Client: What is the starting design, and how does it sit on its target, a GYD domain-containing protein from a Deltaproteobacteria bacterium?

Target sequence: MPVYVSLLRFTQQGVEAVKEQGSRMDRIKEAYRAAGGELIAYYATRGRYDGIAVYRMKDDAAAAAFCLAIMSKGNVRSETMRAFEEAEYREILGNLPS

Starting antibody Fv: VH: QVQLKQSDAELVKPGASVKISCKASGYTFTEYLIHWVKQKPEQGLDWIGYIDPEDGDTKYNEKFKDKVTLTADKSSSTASMHLNSLTSEDSAVYFCKRLDSDNAYWGQGTTLTVSS VL: DILMTQSHKFMSTSVGDRVSITCKASQDIVLFLAWYQQKPGRSPKVLIYSARYRATGVPDRFTGSGSGTDFTLTISNVQSEDLTDYFCQQLFDEPRTFGVGTKLELK

This is the structural model for those sequences.
């Protein structure tokens, strides 16, 4: 399954939600599973972004649907990238023309 | 292999309480939520809520919050649902389930009969 | 609560036919819909997750389609073992509500 990286920023509503419920890693993992994916890693960060999620989804449409669903709840905004693991990237380089 | 094994059928009187158990095996119990579902004949399925076995965090469907209490015991890998003040409306088959990305694992169901 | 509506409680079909079972959500749930099959006396079995992906081991005669509010489970080349109950469930928001089910019967 393809790998994605989402860079997350809390909205004001999201900050309030975190205070109320605390860290709920298994709820977060469950949300990815409900979308047919799997969370590989999550890092709370300081600076421009509040978190980084690395995850697998079935395809680009599934990843886009998940990101829309998360943002539609109003707690986070995300910037999402398709990521390639080392083996995938080596294959891409091997298929470069000329 | 992932298995959820539920306790045996129960026959109880109105006003009593009952505990339905769900023993998990074949995976790390604390890494997945356990969901509970009620099924009455001819009325379909109702989502009751879930428990996180890691820390006991729960979420309840509002219609069940005064009826149901969910618990989990890490040492026995067992999630439990306690139903109080039983009435005939509580007679149903109750399932535990665990969600995965491409599958869902269900217990075999526990039939609860509330009869005077 | 998101209401899940399966408009037909019963549907008649014949072995070998193509049948479509519908499910409508009261609000946009994107792709967050699962389809389940349940045989009498058994627990539900997931057929389709995220509206359109077959669960492991599910025959390819089962296909899911739709997004947003309108969803369809299509069974091509219906087999005798397919004559049972089918439920949709939304996983977009809590409570994670179900449709009332559609029973597929022999014509």
């Amino acid at each position: 399954m393809p790998v994605y990286v989402s860079l997350l920023r809390f909205t004001q509503q999201g900050v309030e939600a975190v205070k109320e419920q605390g860290s709920r890693m298994d709820r977060i993992k469950e949300a990815y599973r409900a979308a047919g994916g799997e969370l590989i890693a999550y890092y709370a960060t300081r600076g421009r972004y509040d978190g980084i999620a690395v995850y697998r989804m079935k395809d680009d449409a599934a990843a886009a649907a998940f990101c829309l669903a998360i943002m539609s709840k109003g707690n986070v905004r995300s910037e999402t990238m398709r990521a390639f693991e080392e083996a995938e990237y080596r294959e891409i380089l091997g298929n470069l023309p000329s | 292999q992932v298995q959820l094994k539920q306790s045996d059928a129960e026959l109880v009187k109105p006003g009593a309480s009952v505990k339905i158990s769900c023993k998990a095996s074949g995976y790390t119990f604390t890494e997945y939520l356990i969901h509970w579902v009620k099924q009455k004949p001819e009325q379909g399925l109702d989502w009751i809520g879930y428990i996180d076995p890691e820390d006991g965090d729960t979420k309840y469907n509002e219609k069940f919050k005064d009826k149901v209490t969910l618990t989990a015991d890490k040492s026995s890998s067992t999630a439990s649902m306690h139903l109080n003040s039983l009435t005939s409306e509580d007679s149903a088959v109750y399932f535990c389930k665990r969600l995965d990305s491409d599958n869902a694992y269900w217990g075999q169901g526990t039939t609860l009969t509330v009869s005077s | 609560d998101i209401l899940m509506t399966q408009s037909h409680k019963f549907m008649s079909t014949s072995v070998g036919d193509r049948v479509s079972i519908t499910c409508k959500a009261s609000q946009d749930i994107v792709l967050f819909l699962a389809w389940y099959q349940q045989k009498p006396g058994r627990s539900p079995k997931v057929l389709i997750y995220s509206a359109r992906y077959r669960a492991t081991g599910v025959p390819d005669r089962f296909t899911g389609s739709g997004s947003g509010t309108d969803f369809t489970l299509t069974i091509s080349n219906v087999q005798s073992e397919d004559l049972t109950d089918y439920f949709c469930q939304q996983l977009f928001d809590e409570p994670r509500t179900f449709g009332v089910g559609t029973k597929l019967e022999l014509k």

Consultant: The structures and binding changes here are all computed, with nothing measured in a lab. Numbering is sequential along each chain.

The heavy chain meets a charged helical face, target Asp26, Arg27, Glu30 and Arg33. Target Glu30 hydrogen-bonds to heavy-chain His35 and forms a salt bridge with light-chain Arg96. The light chain mostly covers an alanine-rich patch, including target Ala34, Ala35, Ala65 and Ala69.

Client: What does heavy-chain p.Tyr32Glu do?

Consultant: It ranks far lower, with no reliable pose. This CDR-H1 tyrosine lies against target Arg33. Glutamate offers an opposite charge, but the arginine seems to favor a broad ring to rest on.

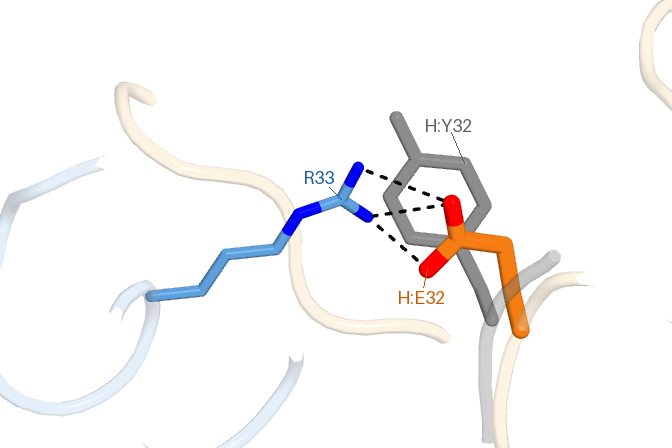
Heavy-chain p.Tyr32Glu beside target Arg33, with the old side chain gray, the new one orange and target residues blue. Each close-up shows one of several predicted models, with close polar atoms joined by dashes; only those that persist from model to model count as bonds in the text.

Client: And heavy-chain p.Glu54Lys, in CDR-H2?

Consultant: Predicted affinity rises. The glutamate only grazes target Asp26, whereas lysine forms a salt bridge with it. That pairing probably outweighs the new proximity to positively charged target Lys29. This becomes the best design so far, and subsequent trials build on it.

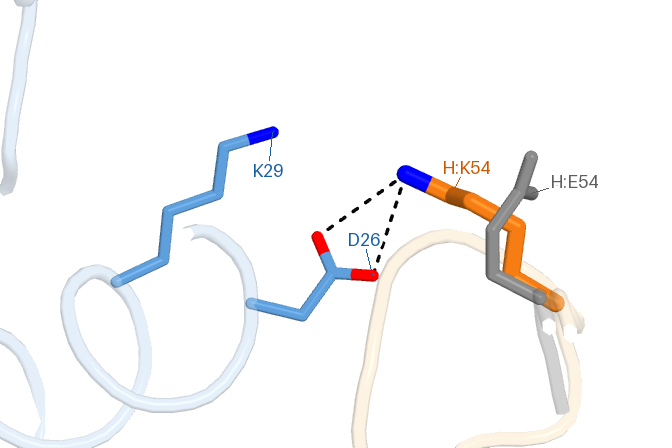
Heavy-chain p.Glu54Lys with target Asp26 and Lys29.

Client: What about light-chain p.Tyr49Arg with p.Ser50Gln?

Consultant: The pair is predicted to be neutral and is not kept. Framework position 49 trades packing on target Gly36 for hydrogen bonds to the backbone of target Arg33 and Ala34. In CDR-L2, glutamine retains serine's bond to the target Ala35 backbone and adds packing. Extra hydrogen bonds need not bring a net gain.

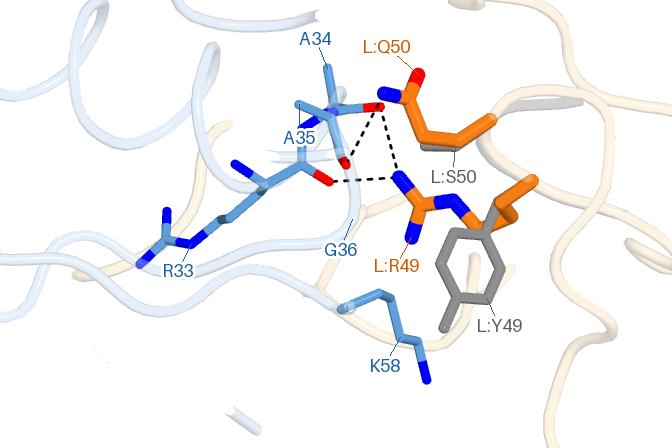
Light-chain p.Tyr49Arg and p.Ser50Gln with target Arg33 to Gly36 and Lys58.

Client: How does heavy-chain p.Asp100Tyr fare with light-chain p.Arg52Phe?

Consultant: They are predicted to destabilize the complex severely, leaving no trustworthy pose. The original CDR-H3 aspartate just brushes target Arg33, and the CDR-L2 arginine target Ala61. Such marginal contacts don't explain the result.

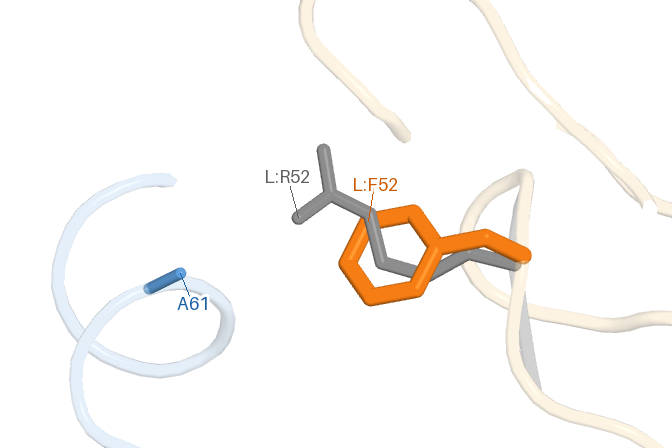
Light-chain p.Arg52Phe near target Ala61, laid onto the earlier design's pose.

Client: Heavy-chain p.Tyr32Asn together with p.Thr58Pro?

Consultant: That ranks lower. Asparagine scarcely reaches target Arg33, where tyrosine packs, and proline in CDR-H2 loses threonine's backbone hydrogen bond to target Arg27. Either loss could contribute.

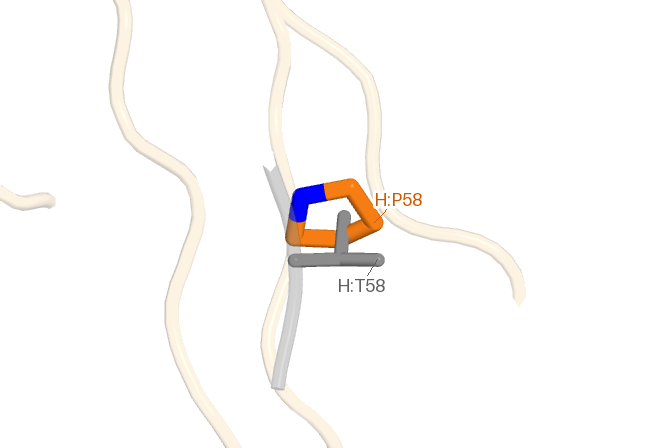
Heavy-chain p.Thr58Pro, with no target residue close enough to draw.

Client: Suppose CDR-H2 takes heavy-chain p.Asp52Ser and p.Asp55Ser?

Consultant: Predicted affinity falls. Heavy-chain Asp52 sits against the like charge of target Asp26, while heavy-chain Asp55 skims target Ser23. Both serines hydrogen-bond to target Asp26, but heavy-chain Lys54 loses its salt bridge there, and heavy-chain Tyr50 and Asp57 lose their bonds to target Arg27. Those losses may cost more than the serines supply.

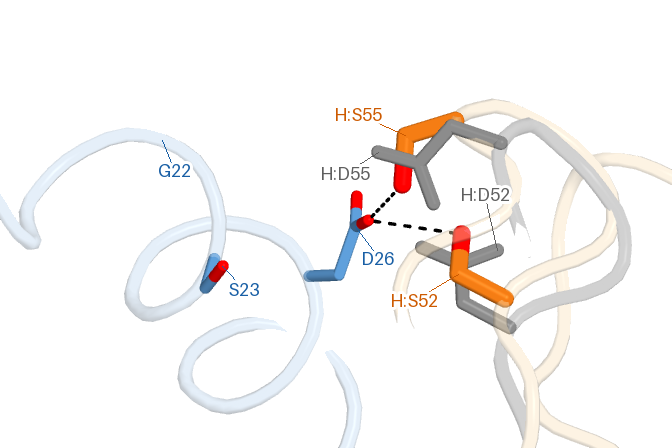
Heavy-chain p.Asp52Ser and p.Asp55Ser with target Gly22, Ser23 and Asp26.

Client: And heavy-chain p.Asp52Arg with light-chain p.Leu91Ala?

Consultant: The combination is predicted to be strongly deleterious, and its placement is uncertain. Arginine could complement target Asp26, but might crowd the site or repel target Arg27. Alanine shortens a CDR-L3 side chain that packs on target Ala34. Their effects can't be separated.

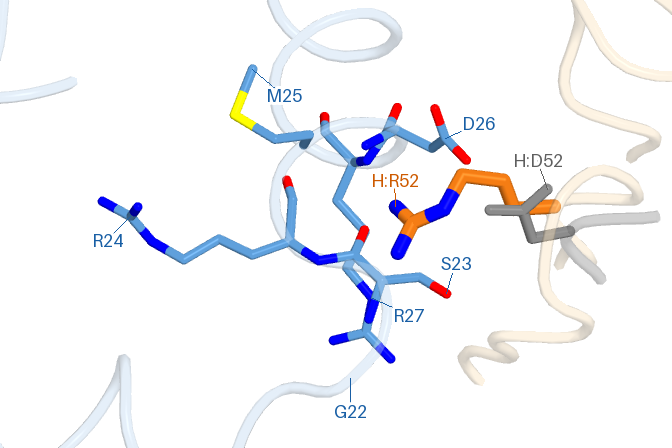
Heavy-chain p.Asp52Arg with target Gly22 to Arg27, laid onto the earlier design's pose.

Client: What happens with heavy-chain p.Tyr32Phe?

Consultant: Its rank is essentially unchanged, so tyrosine stays. Phenylalanine packs on target Arg33 too, suggesting that the ring matters and the hydroxyl is dispensable.

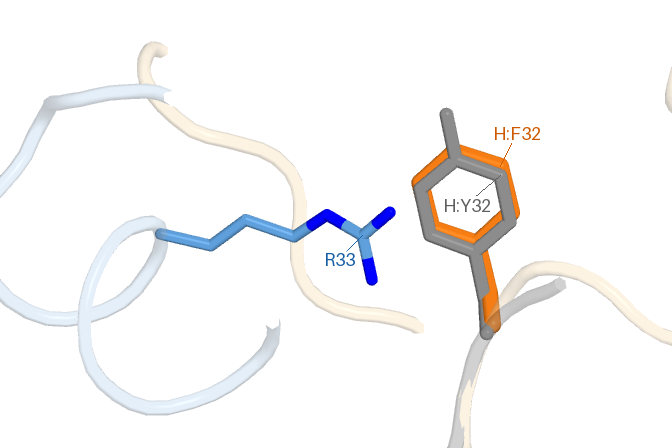
Heavy-chain p.Tyr32Phe beside target Arg33.

Client: Heavy-chain p.Tyr32Lys plus light-chain p.Phe92Ser?

Consultant: Predicted affinity drops sharply, and no dependable pose emerges. Lysine replaces the ring beside target Arg33 with a like charge. Serine removes a CDR-L3 ring that packs on target Ala69, at a position whose backbone bonds to target Lys73. Either could be responsible.

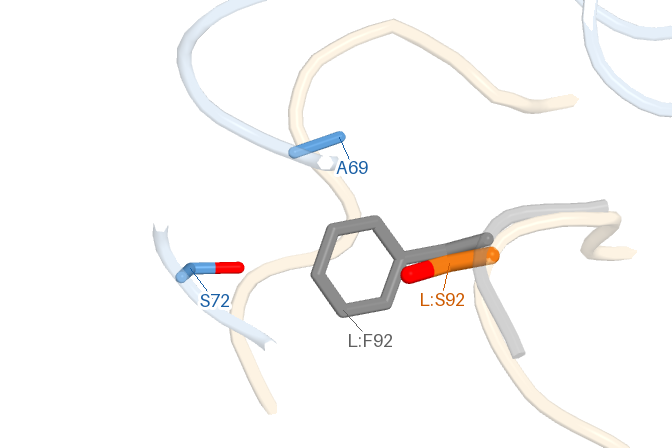
Light-chain p.Phe92Ser with target Ala69 and Ser72, laid onto the earlier design's pose.

Client: How about heavy-chain p.Glu31Asp and p.Leu99Phe?

Consultant: They are predicted to weaken binding. In CDR-H1, the shorter aspartate keeps the backbone bond to target Arg33 but loses glutamate's salt bridge with target Lys29. In CDR-H3, leucine nestles against target Glu30, Arg33 and Ala34, while phenylalanine packs only on the glutamate. Light-chain Leu91 also loses target Ala34. Reach and shape may both matter.

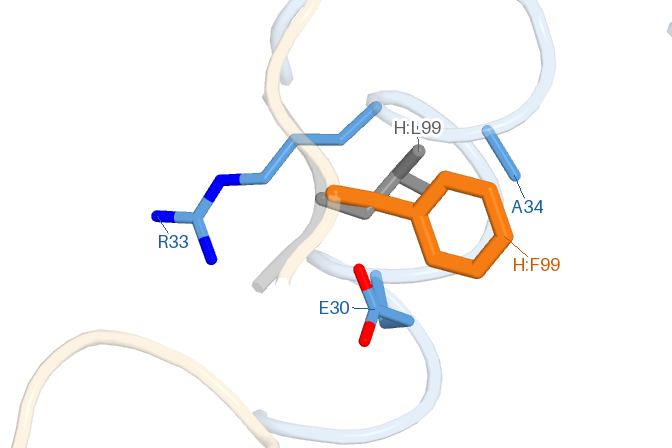
Heavy-chain p.Leu99Phe with target Glu30, Arg33 and Ala34.

Client: What does light-chain p.Tyr49Phe change?

Consultant: It is predicted to be neutral and is set aside. Phenylalanine gives up tyrosine's packing on target Gly36 and only brushes target Ala34. Heavy-chain Ser101 also leaves that glycine, so these contacts seem to contribute little.

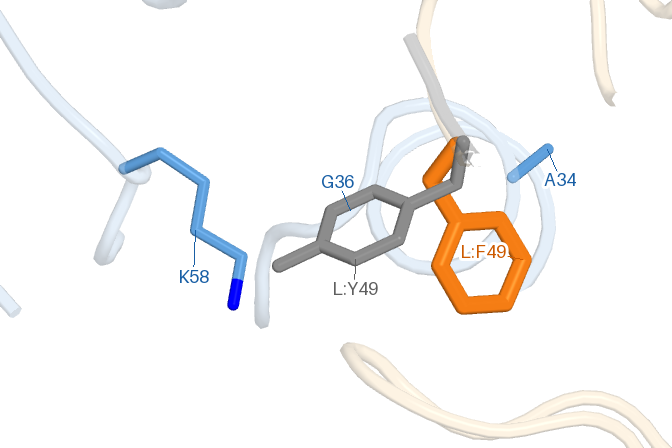
Light-chain p.Tyr49Phe with target Ala34, Gly36 and Lys58.

Client: And heavy-chain p.Asp52Ser with p.Asp55Phe?

Consultant: This ranks lower than the best design so far. Serine replaces the like-charge contact with a hydrogen bond to target Asp26, and phenylalanine packs on that residue too. However, the salt bridges from heavy-chain Lys54 to target Asp26 and heavy-chain Asp57 to target Arg27 disappear. As with the double serine, new contacts appear to displace useful ones.

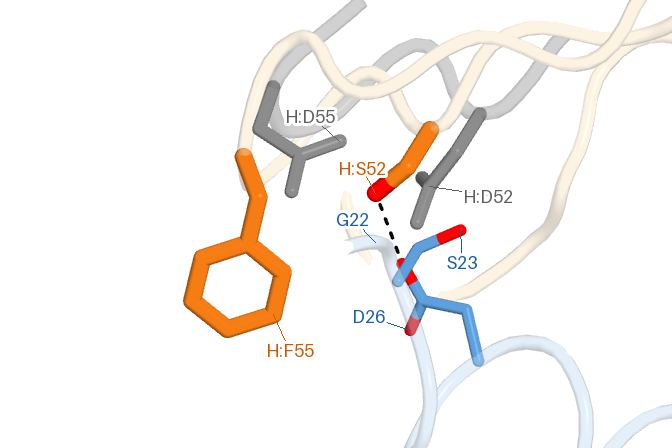
Heavy-chain p.Asp52Ser and p.Asp55Phe with target Gly22, Ser23 and Asp26.

Client: Heavy-chain p.Leu99Ser on its own?

Consultant: It is predicted to weaken binding greatly. Serine hardly reaches target Glu30 and Arg33 and no longer packs on target Ala34, and packing slips elsewhere in both antibody chains. With the phenylalanine variant, this suggests a site suited to a medium-sized, branched hydrophobic side chain.

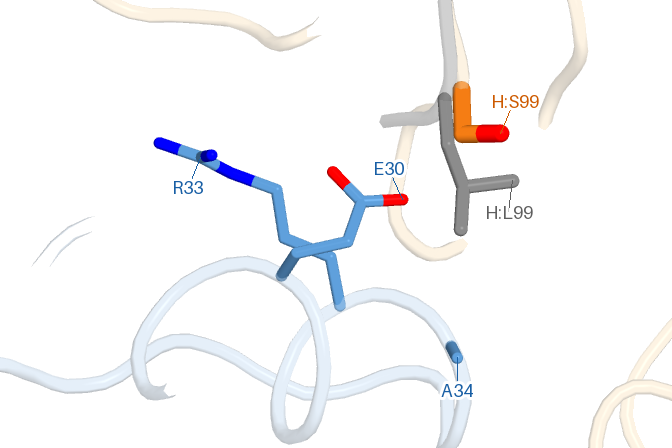
Heavy-chain p.Leu99Ser with target Glu30, Arg33 and Ala34.

Client: What about heavy-chain p.Asp52Ile with light-chain p.Val30Phe?

Consultant: Together they are predicted to stabilize the complex. Isoleucine removes the negative charge beside target Asp26 and packs on target Ser23, Asp26 and Arg27. In CDR-L1, valine touches target Ala65, whereas phenylalanine spreads across target Leu68, Ala69 and Ser72, a largely nonpolar surface that suits a ring. Either may drive the gain, which comes despite losing the heavy-chain Thr58 backbone bond to target Arg27. Both join the best design so far.

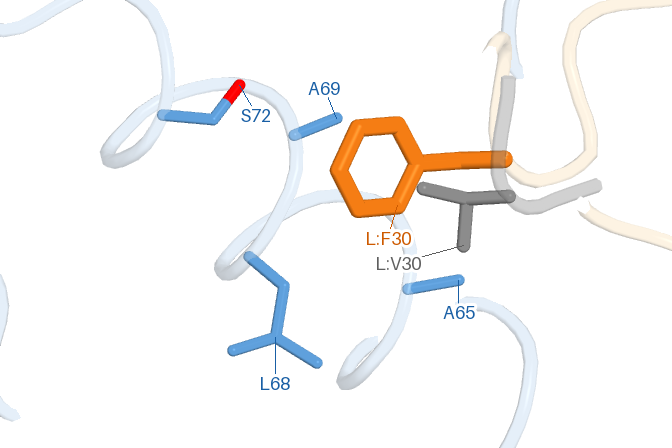
Light-chain p.Val30Phe with target Ala65, Leu68, Ala69 and Ser72.

Client: How do heavy-chain p.Asp55Thr and light-chain p.Tyr49Val compare with that?

Consultant: They rank higher, and both are carried forward. Threonine keeps the hydrogen bond that aspartate now makes to target Ser23, adds packing, and removes another negative charge near target Asp26. Valine gives up tyrosine's packing on target Gly36 and its bond to target Lys58, while light-chain Tyr53 gains packing on target Asp59 and Ala62. The closer fit may offset losing the heavy-chain Asp57 salt bridge to target Arg27, though neither mutation can be credited alone.

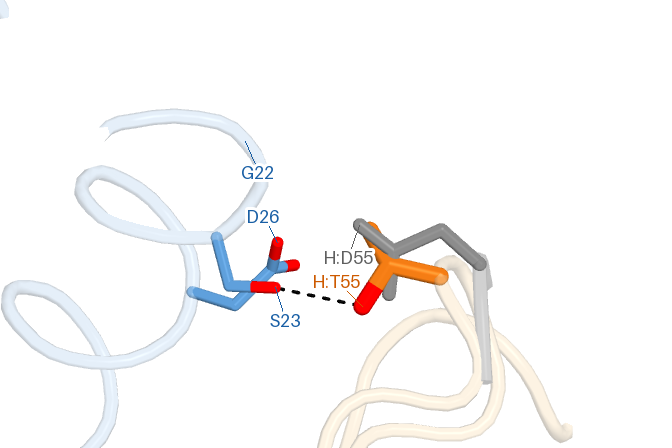
Heavy-chain p.Asp55Thr with target Gly22, Ser23 and Asp26.

Client: And heavy-chain p.Asp57Met with light-chain p.Phe32Tyr?

Consultant: Predicted affinity falls steeply, with no credible pose. Methionine cannot reproduce the CDR-H2 aspartate's hydrogen bond to target Ser23. The CDR-L1 phenylalanine sits among target Ala34, Ala35, Phe66 and Ala69, where an added hydroxyl might lack room or a partner. Both explanations are tentative.

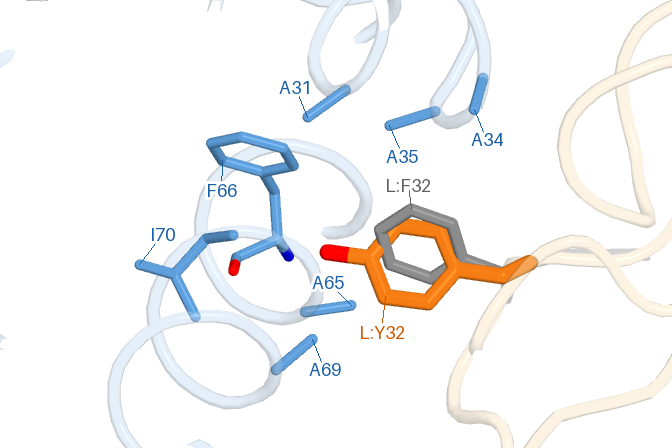
Light-chain p.Phe32Tyr with target residues including Ala34, Ala35, Phe66 and Ala69, laid onto the earlier design's pose.

Client: What does light-chain p.Tyr53Phe do?

Consultant: It ranks about level and is not adopted. The CDR-L2 ring still packs on target Lys58, Asp59 and Ala62 but loses its hydrogen bond to the aspartate. Light-chain Arg52 gains a salt bridge there, which may compensate.

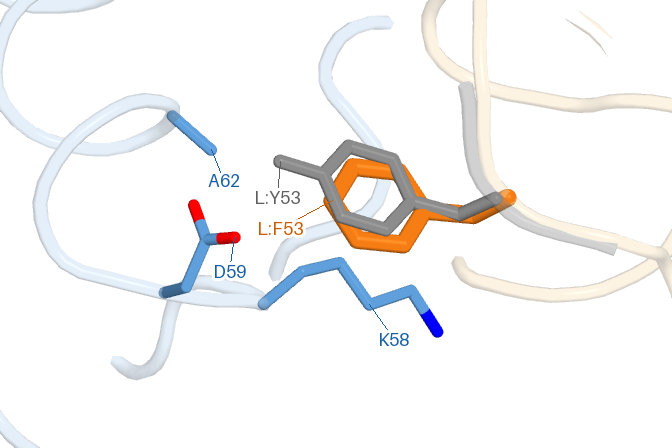
Light-chain p.Tyr53Phe with target Lys58, Asp59 and Ala62.

Client: Which design is best overall?

Consultant: The one carrying heavy-chain p.Asp52Ile, p.Glu54Lys and p.Asp55Thr with light-chain p.Val30Phe and p.Tyr49Val. It ranks far higher than the start, and its interface is predicted with confidence.

Final sequences: VH: QVQLKQSDAELVKPGASVKISCKASGYTFTEYLIHWVKQKPEQGLDWIGYIIPKTGDTKYNEKFKDKVTLTADKSSSTASMHLNSLTSEDSAVYFCKRLDSDNAYWGQGTTLTVSS VL: DILMTQSHKFMSTSVGDRVSITCKASQDIFLFLAWYQQKPGRSPKVLIVSARYRATGVPDRFTGSGSGTDFTLTISNVQSEDLTDYFCQQLFDEPRTFGVGTKLELK

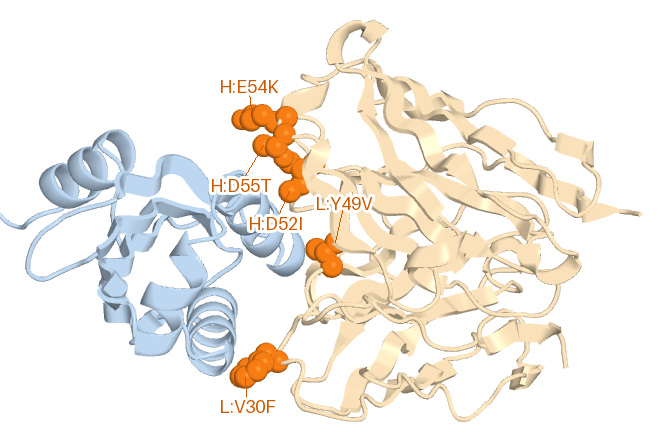
The final complex, with the target pale blue, the binder pale orange and side chains that differ from the start as orange spheres.

Client: So what does this target want from a binder?

Consultant: On the charged helix, the predictions favor an aromatic ring at heavy-chain 32 against target Arg33, leucine at heavy-chain 99 against target Glu30, Arg33 and Ala34, and lysine at heavy-chain 54 opposite target Asp26. Heavy-chain His35 and light-chain Arg96 remain polar partners for target Glu30, though neither is varied.

Paired mutations point less firmly to a less acidic CDR-H2, with isoleucine at heavy-chain 52 and threonine at 55, while heavy-chain Asp57 bonds to target Ser23. They also favor phenylalanines at light-chain 30, 32 and 92 over the alanine-rich patch. Light-chain 53 accepts either tyrosine or phenylalanine, and light-chain 49 appears tolerant.

The predictions argue against replacing the heavy-chain 32 ring with a charged or small polar side chain, shrinking heavy-chain Leu99, or adding hydrogen bonds at the expense of the salt bridge to target Asp26.